Client: How does a nanobody grip a site that mixes charged helical side chains with greasy strand residues? My target is a bacterial antibiotic biosynthesis monooxygenase.

Target sequence: MSHAGFARLPEPPYFAVVFSSQRTPGDRGYDEMSSRMAELAMTQPGYLGAESARDQQGFGITVSYWDSLDAIKQWKRHSEHRIAQEFGIAEWYQHYELRIAEVKYAYGKRQG

Starting nanobody, numbered sequentially: EVQLVESGGGLVQPGGSLRLSCAASGFTFSDHDLSWVRQAPGKGLEWVATIDDDDDFTDYVDSVKGRFTISRDNAKKSLYLQMNSLRAEDTAVYYCAKTLGFFSVKYFAYRGQGTLVTVSS

Predicted complex (target, then binder):
């Protein structure tokens, strides 16, 4: 996981899970849940990295990167179990969209 | 309009069994993960079990693992919970729900009125 907010990723191909969401008002345990899930994701087979941002109005985008579709499926199952077991049922989002894409080409400008 | 109707609850002695049913309408049943959740008197909602839409993968809260079995029949648009070796702490109103997970958070908007299970000697 990149300390500067950028993921350090291998050469494509790989997969991206794009999660866009609008938070409900208030914390409702979200910060604790999201920290725990970020820590858990880093240990999952096939995890490559993640990038995330959220504005002051609660709209946010998290992109996580995975080496296979099976890795994404296994992560979904594992995370849903852990959230349900540890945090119960909570209303963290008013709206969300999740999209899975294959990254075929990547380039960029890096500081070093 | 999404509708979920639970049935099969009742009074049972400890060690007994019940089978809950949930009839669903208003959405494409086979395309969704489905869950059972419960609410004990004076407590919040607790997740019980989930069954996936794509390969019948099942998962359970630790306290019911080995005693409860979730299943689905896509042709009948029905979800089931077989509850065996029932205990007093299983006493609750049981609800079926469409979707579960840290990104699918509106359980209250997508559940029925519930069915009461009372486990008492």

Consultant: Initially, the binder's CDR2 aspartates pair with target K73 and R77, while CDR3 and the framework cover hydrophobic residues. All structures and binding changes here are computed predictions, not measurements.

Client: Does F102W+S104K+K106R, in CDR3, reduce binding to the target?

Consultant: No, it increases predicted binding, and this candidate becomes the current lead. F102 only grazed the target, whereas the larger tryptophan settles against target I72, K76, L98 and I100. Position 104 loses its hydrogen bond to target Y96, and 106 stays peripheral. Tryptophan packing plausibly helps, but the swaps come together, so none earns sole credit.

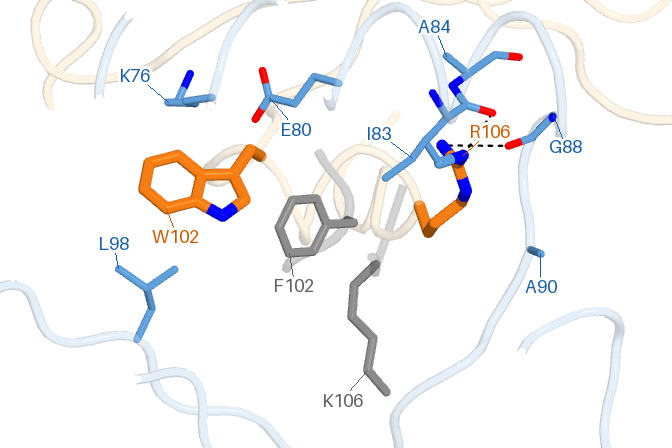
F102W+K106R near target K76, A84 and L98, with the old binder overlaid on the new pose, old side chains gray, new ones orange and target residues blue. Throughout, dashed lines are the polar contacts of just the one model drawn; a bond that most other predictions lack is treated as absent in the text.

Client: Tell me what F103L does to affinity.

Consultant: It leaves predicted affinity about unchanged, so the current lead stays. This CDR3 side chain shifts from target L98 to Y96, perhaps trading one hydrophobic contact for a comparable one.

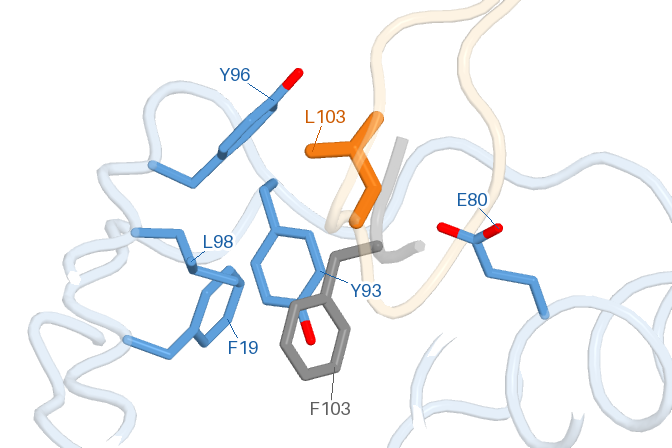
F103L with target Y96 and L98.

Client: True or false: with W102Y, the binder no longer binds as well as the current lead.

Consultant: False; it is predicted to bind about as well. Tyrosine leaves tryptophan's partners for target F19 and Y96, suggesting that another aromatic ring can find compensating contacts. W102 stays.

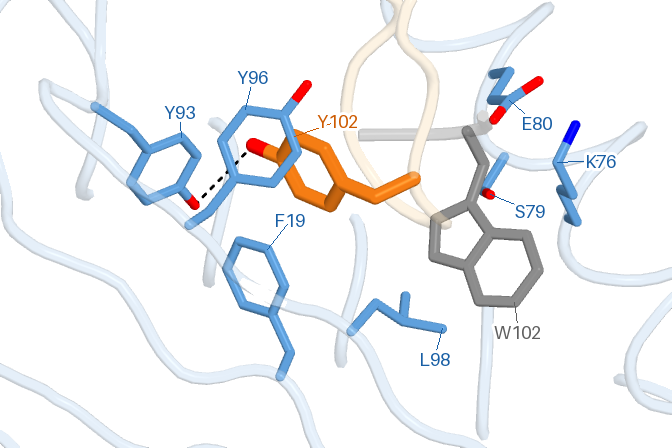
W102Y with target F19, K76, Y96 and L98.

Client: Does G101K do anything to binding at all?

Consultant: Yes, it weakens modelled binding. Either residue at this CDR3 position only skims target K76 and E80. Elsewhere, hydrogen bonds to target H81 appear, but binder D33 loses its salt bridge to target K76, and W102 loses target I72. Lysine may disturb a loop shape that glycine permits.

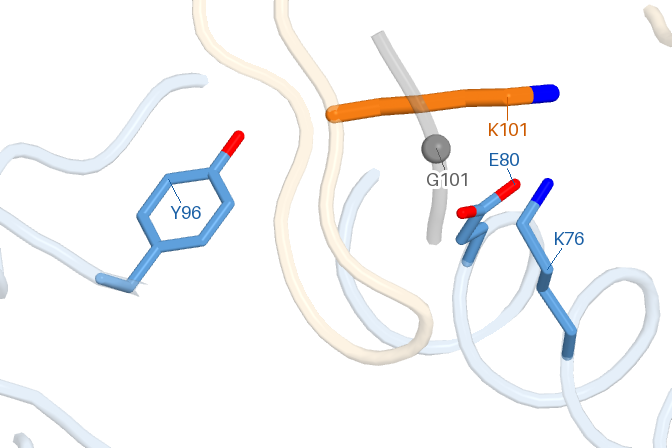
G101K with target K76 and E80.

Client: Does F108R reduce binding?

Consultant: Yes, it reduces predicted binding. The CDR3 phenylalanine rests on I89 in a target loop, while arginine hardly reaches target E91. Binder L45 picks up I89, but that apparently cannot make up for replacing a hydrophobic ring with a charge.

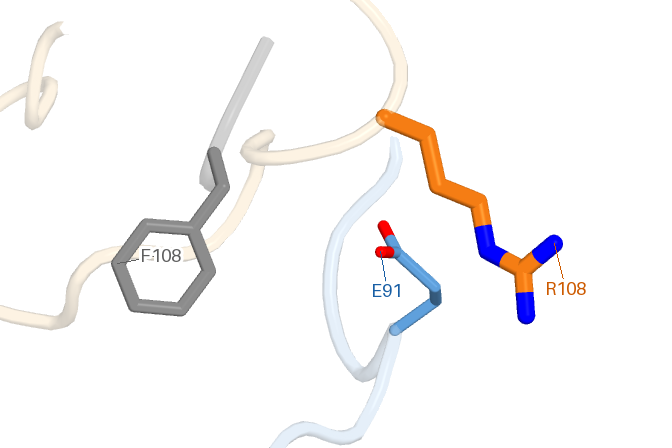
F108R near target E91, with the old binder overlaid on the new pose.

Client: Tell me what D33E, in CDR1, does to affinity.

Consultant: It raises computed affinity and is carried forward. Both acids form a salt bridge with target K76, and glutamate's extra reach may improve the geometry, despite lying near the target's negative E80. Binder F103 also moves from target L98 to S79, so the cause is uncertain.

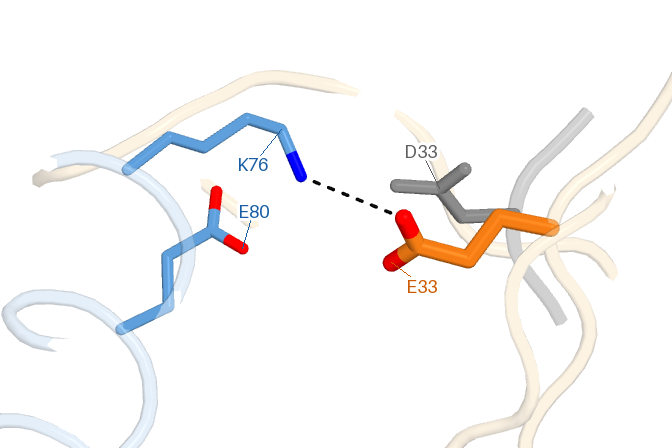
D33E with target K76 and E80.

Client: True or false: W102L leaves the binder weaker than the current lead.

Consultant: True, it is expected to bind less well. Tryptophan touches target V17, I72, K76, L98 and I100. Leucine keeps only L98 of these, adding target F19, Y96 and a backbone hydrogen bond to E80 as its neighbours rearrange. Since tyrosine was tolerated, a broad aromatic face seems to matter.

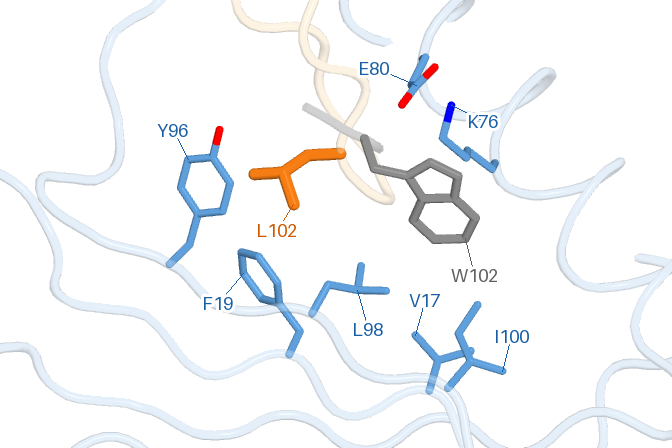
W102L with target V17, F19, Y96, L98 and I100.

Client: Does D59L, in CDR2, do anything to binding?

Consultant: Yes, it weakens predicted binding sharply. Aspartate lies against target H81 and hydrogen-bonds to it, a bond leucine's side chain cannot make. That loss is a likely cause, though the candidate has no reliable pose to inspect.

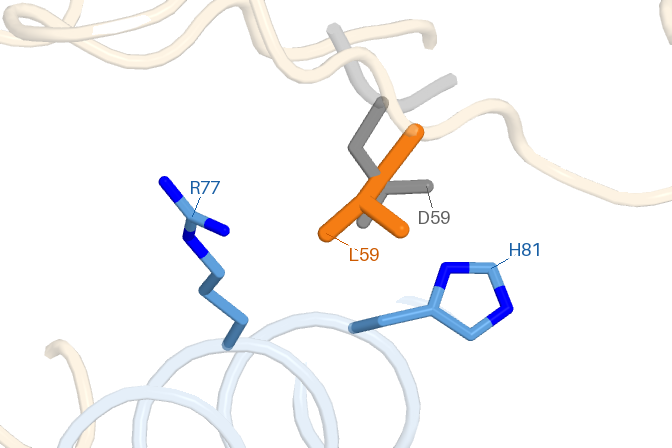
D59L with target R77 and H81.

Client: Does R106G reduce binding?

Consultant: Yes, modelled binding drops. In the current lead, R106 packs against target E80 and forms a salt bridge with it. Glycine offers neither. Binder K104 takes over the bridge but leaves target M33 and Y93, and binder V105 leaves target F19. Arginine may therefore free its neighbours for hydrophobic packing.

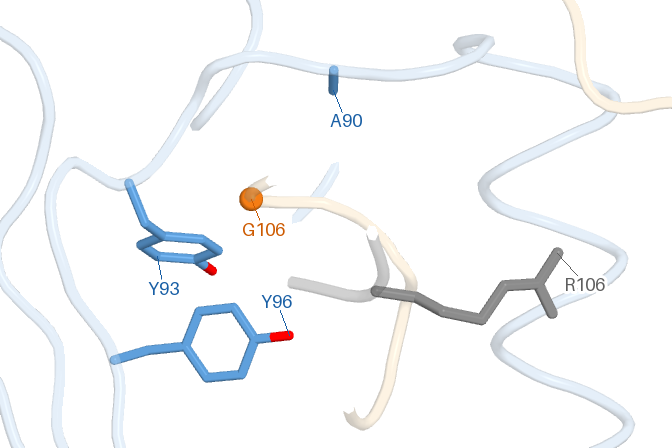
R106G near target A90, Y93 and Y96, with the old binder overlaid on the new pose.

Client: Tell me what D55G+W102L+V105P does to affinity.

Consultant: It lowers predicted affinity greatly, leaving no trustworthy pose. The swaps remove D55's salt bridge to target R77, the tryptophan ring, and the valine lying against target F19, Y93 and Y96. W102L is unfavorable alone, but the others' shares cannot be separated.

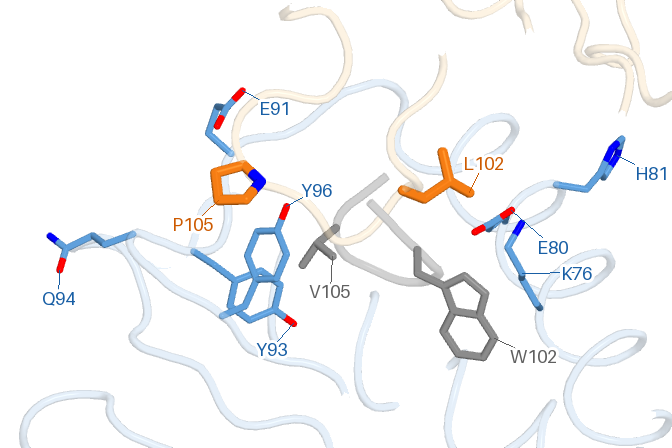
W102L+V105P near target K76, Y93 and Y96, with the variant overlaid on the earlier pose.

Client: True or false: with Y107S, the binder falls behind the current lead.

Consultant: False; it is predicted to bind better, and becomes the current lead. This CDR3 tyrosine only brushes target Y96, and serine makes no lasting contact. Binder F103 gains target K76 and L98 while leaving S79, and W102 loses target I72. The benefit may be indirect, with less bulk letting the loop resettle.

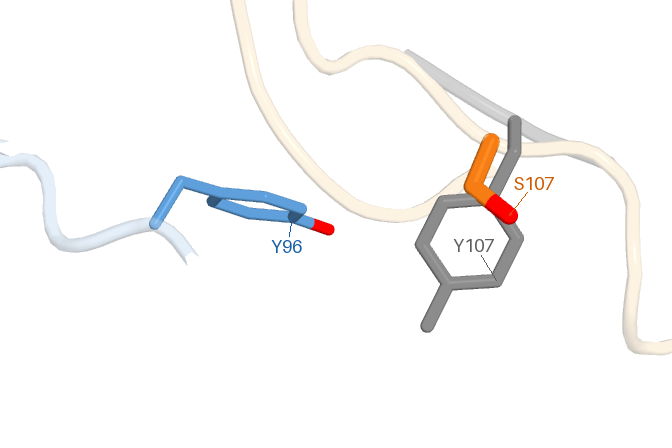
Y107S with target Y96.

Client: Does D54W+F57Q+K104Y do anything to binding?

Consultant: Yes, it weakens computed binding. In CDR2, position 54 trades its salt bridge with target K73 for packing on K73 and K76, while 57 trades packing on target R77 for a hydrogen bond. Binder Y104 keeps lysine's partners and adds target M37, I83 and W92. The lost charge pair may outweigh that packing, but no swap is isolated.

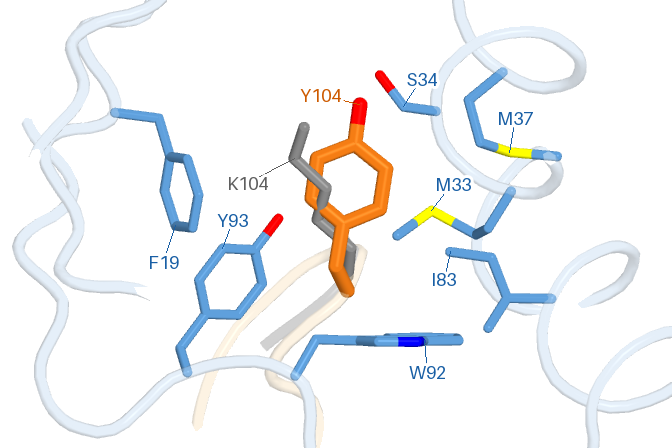
K104Y with target F19, M33, M37, I83, W92 and Y93.

Client: Does W102L reduce binding now that the binder carries S107?

Consultant: Yes, and the predicted loss is large. Tryptophan lies against target K76 and I100, whereas leucine finds only Y96, and binder K104 loses target M33. Again, the smaller aliphatic side chain seems a poor substitute for a ring.

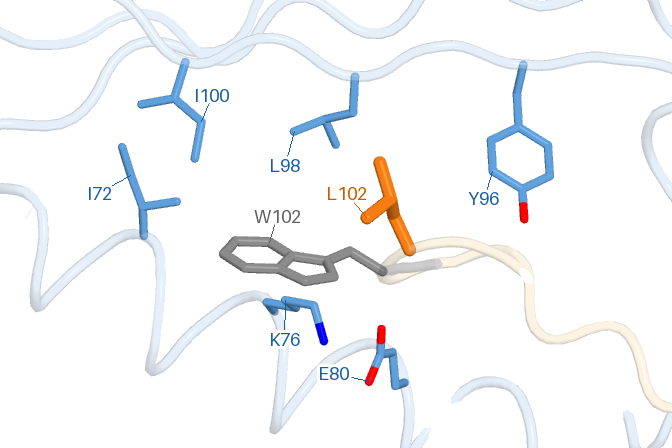
W102L with target K76, Y96 and I100.

Client: Tell me what D59N+G101I+W102Q does to affinity.

Consultant: It lowers expected affinity steeply, and the binder cannot be placed with confidence. The swaps neutralize the partner of target H81, add bulk at a glycine near target E80, and replace tryptophan with a polar amide. Any of them could contribute.

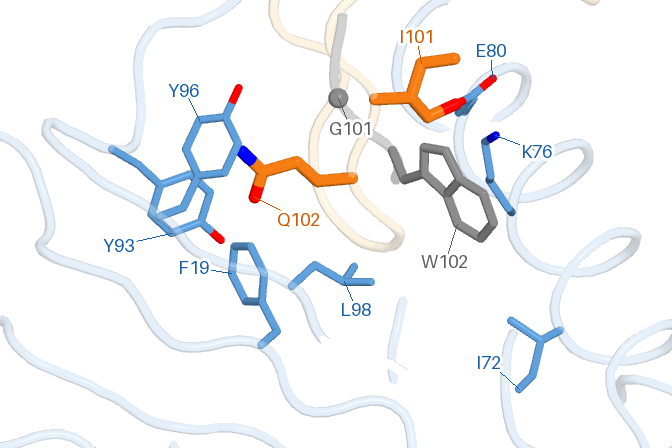
G101I+W102Q with target K76, E80 and L98.

Client: True or false: adding D59L to the current lead makes it bind less well.

Consultant: True, far less well in the prediction, again without a dependable pose. The repeat supports the inference that target H81 needs a polar partner here.

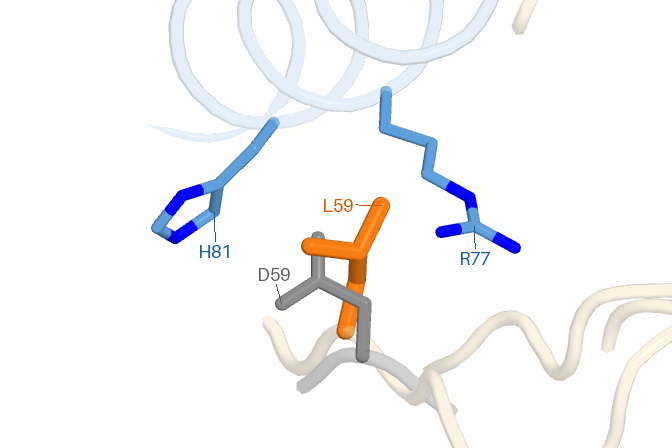
D59L beside target R77 and H81.

Client: Does F103V+V105L+F108L do anything to binding at all?

Consultant: Yes, it weakens predicted binding severely. F103 contacts target W75, K76 and L98, with a backbone hydrogen bond to E80. Valine there instead takes target F19, Y93 and Y96, the former partners of binder 105, which moves to target A84. L108 keeps target I89, but binder W102 loses target I100 and R106 stops packing on target E80. The loop seems to shift, though no single swap can be blamed.

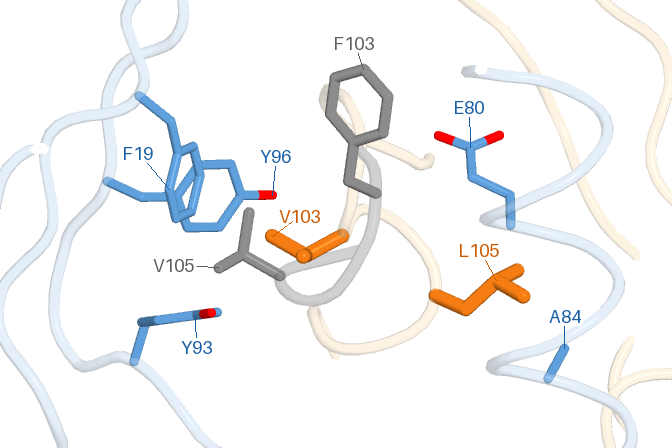
F103V+V105L near target F19, A84, Y93 and Y96, with the old binder overlaid on the new pose.

Client: Which candidate comes out best overall?

Consultant: The one carrying D33E+F102W+S104K+K106R+Y107S. It is predicted to bind far better than the start, with moderate confidence in its interface.

Its sequence: EVQLVESGGGLVQPGGSLRLSCAASGFTFSDHELSWVRQAPGKGLEWVATIDDDDDFTDYVDSVKGRFTISRDNAKKSLYLQMNSLRAEDTAVYYCAKTLGWFKVRSFAYRGQGTLVTVSS

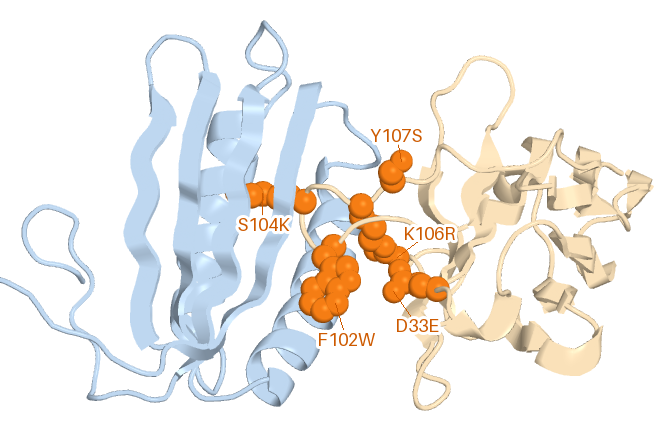
The whole final complex, with the target pale blue, the binder pale orange and side chains that differ from the start as orange spheres.

Client: So what does this target want from a binder?

Consultant: Along the target's helices, the predictions favor acidic binder residues: E33 for K76, D52, D54 and D55 for the K73 and R77 patch, and D59 for H81.

In CDR3 they favor a large aromatic at 102, a hydrophobic residue at 103, arginine at 106 facing target E80, and phenylalanine at 108 on target I89. Binder K104 and V105 cover the patch around target F19 and Y93, although neither is tested alone. Small residues suit 101 and 107, which scarcely meet the target.

They disfavor leucine at 59 or 102, positive charge at 101 or 108, and glycine at 106. Extra packing is also no guarantee of better predicted binding when a salt bridge is given up alongside it.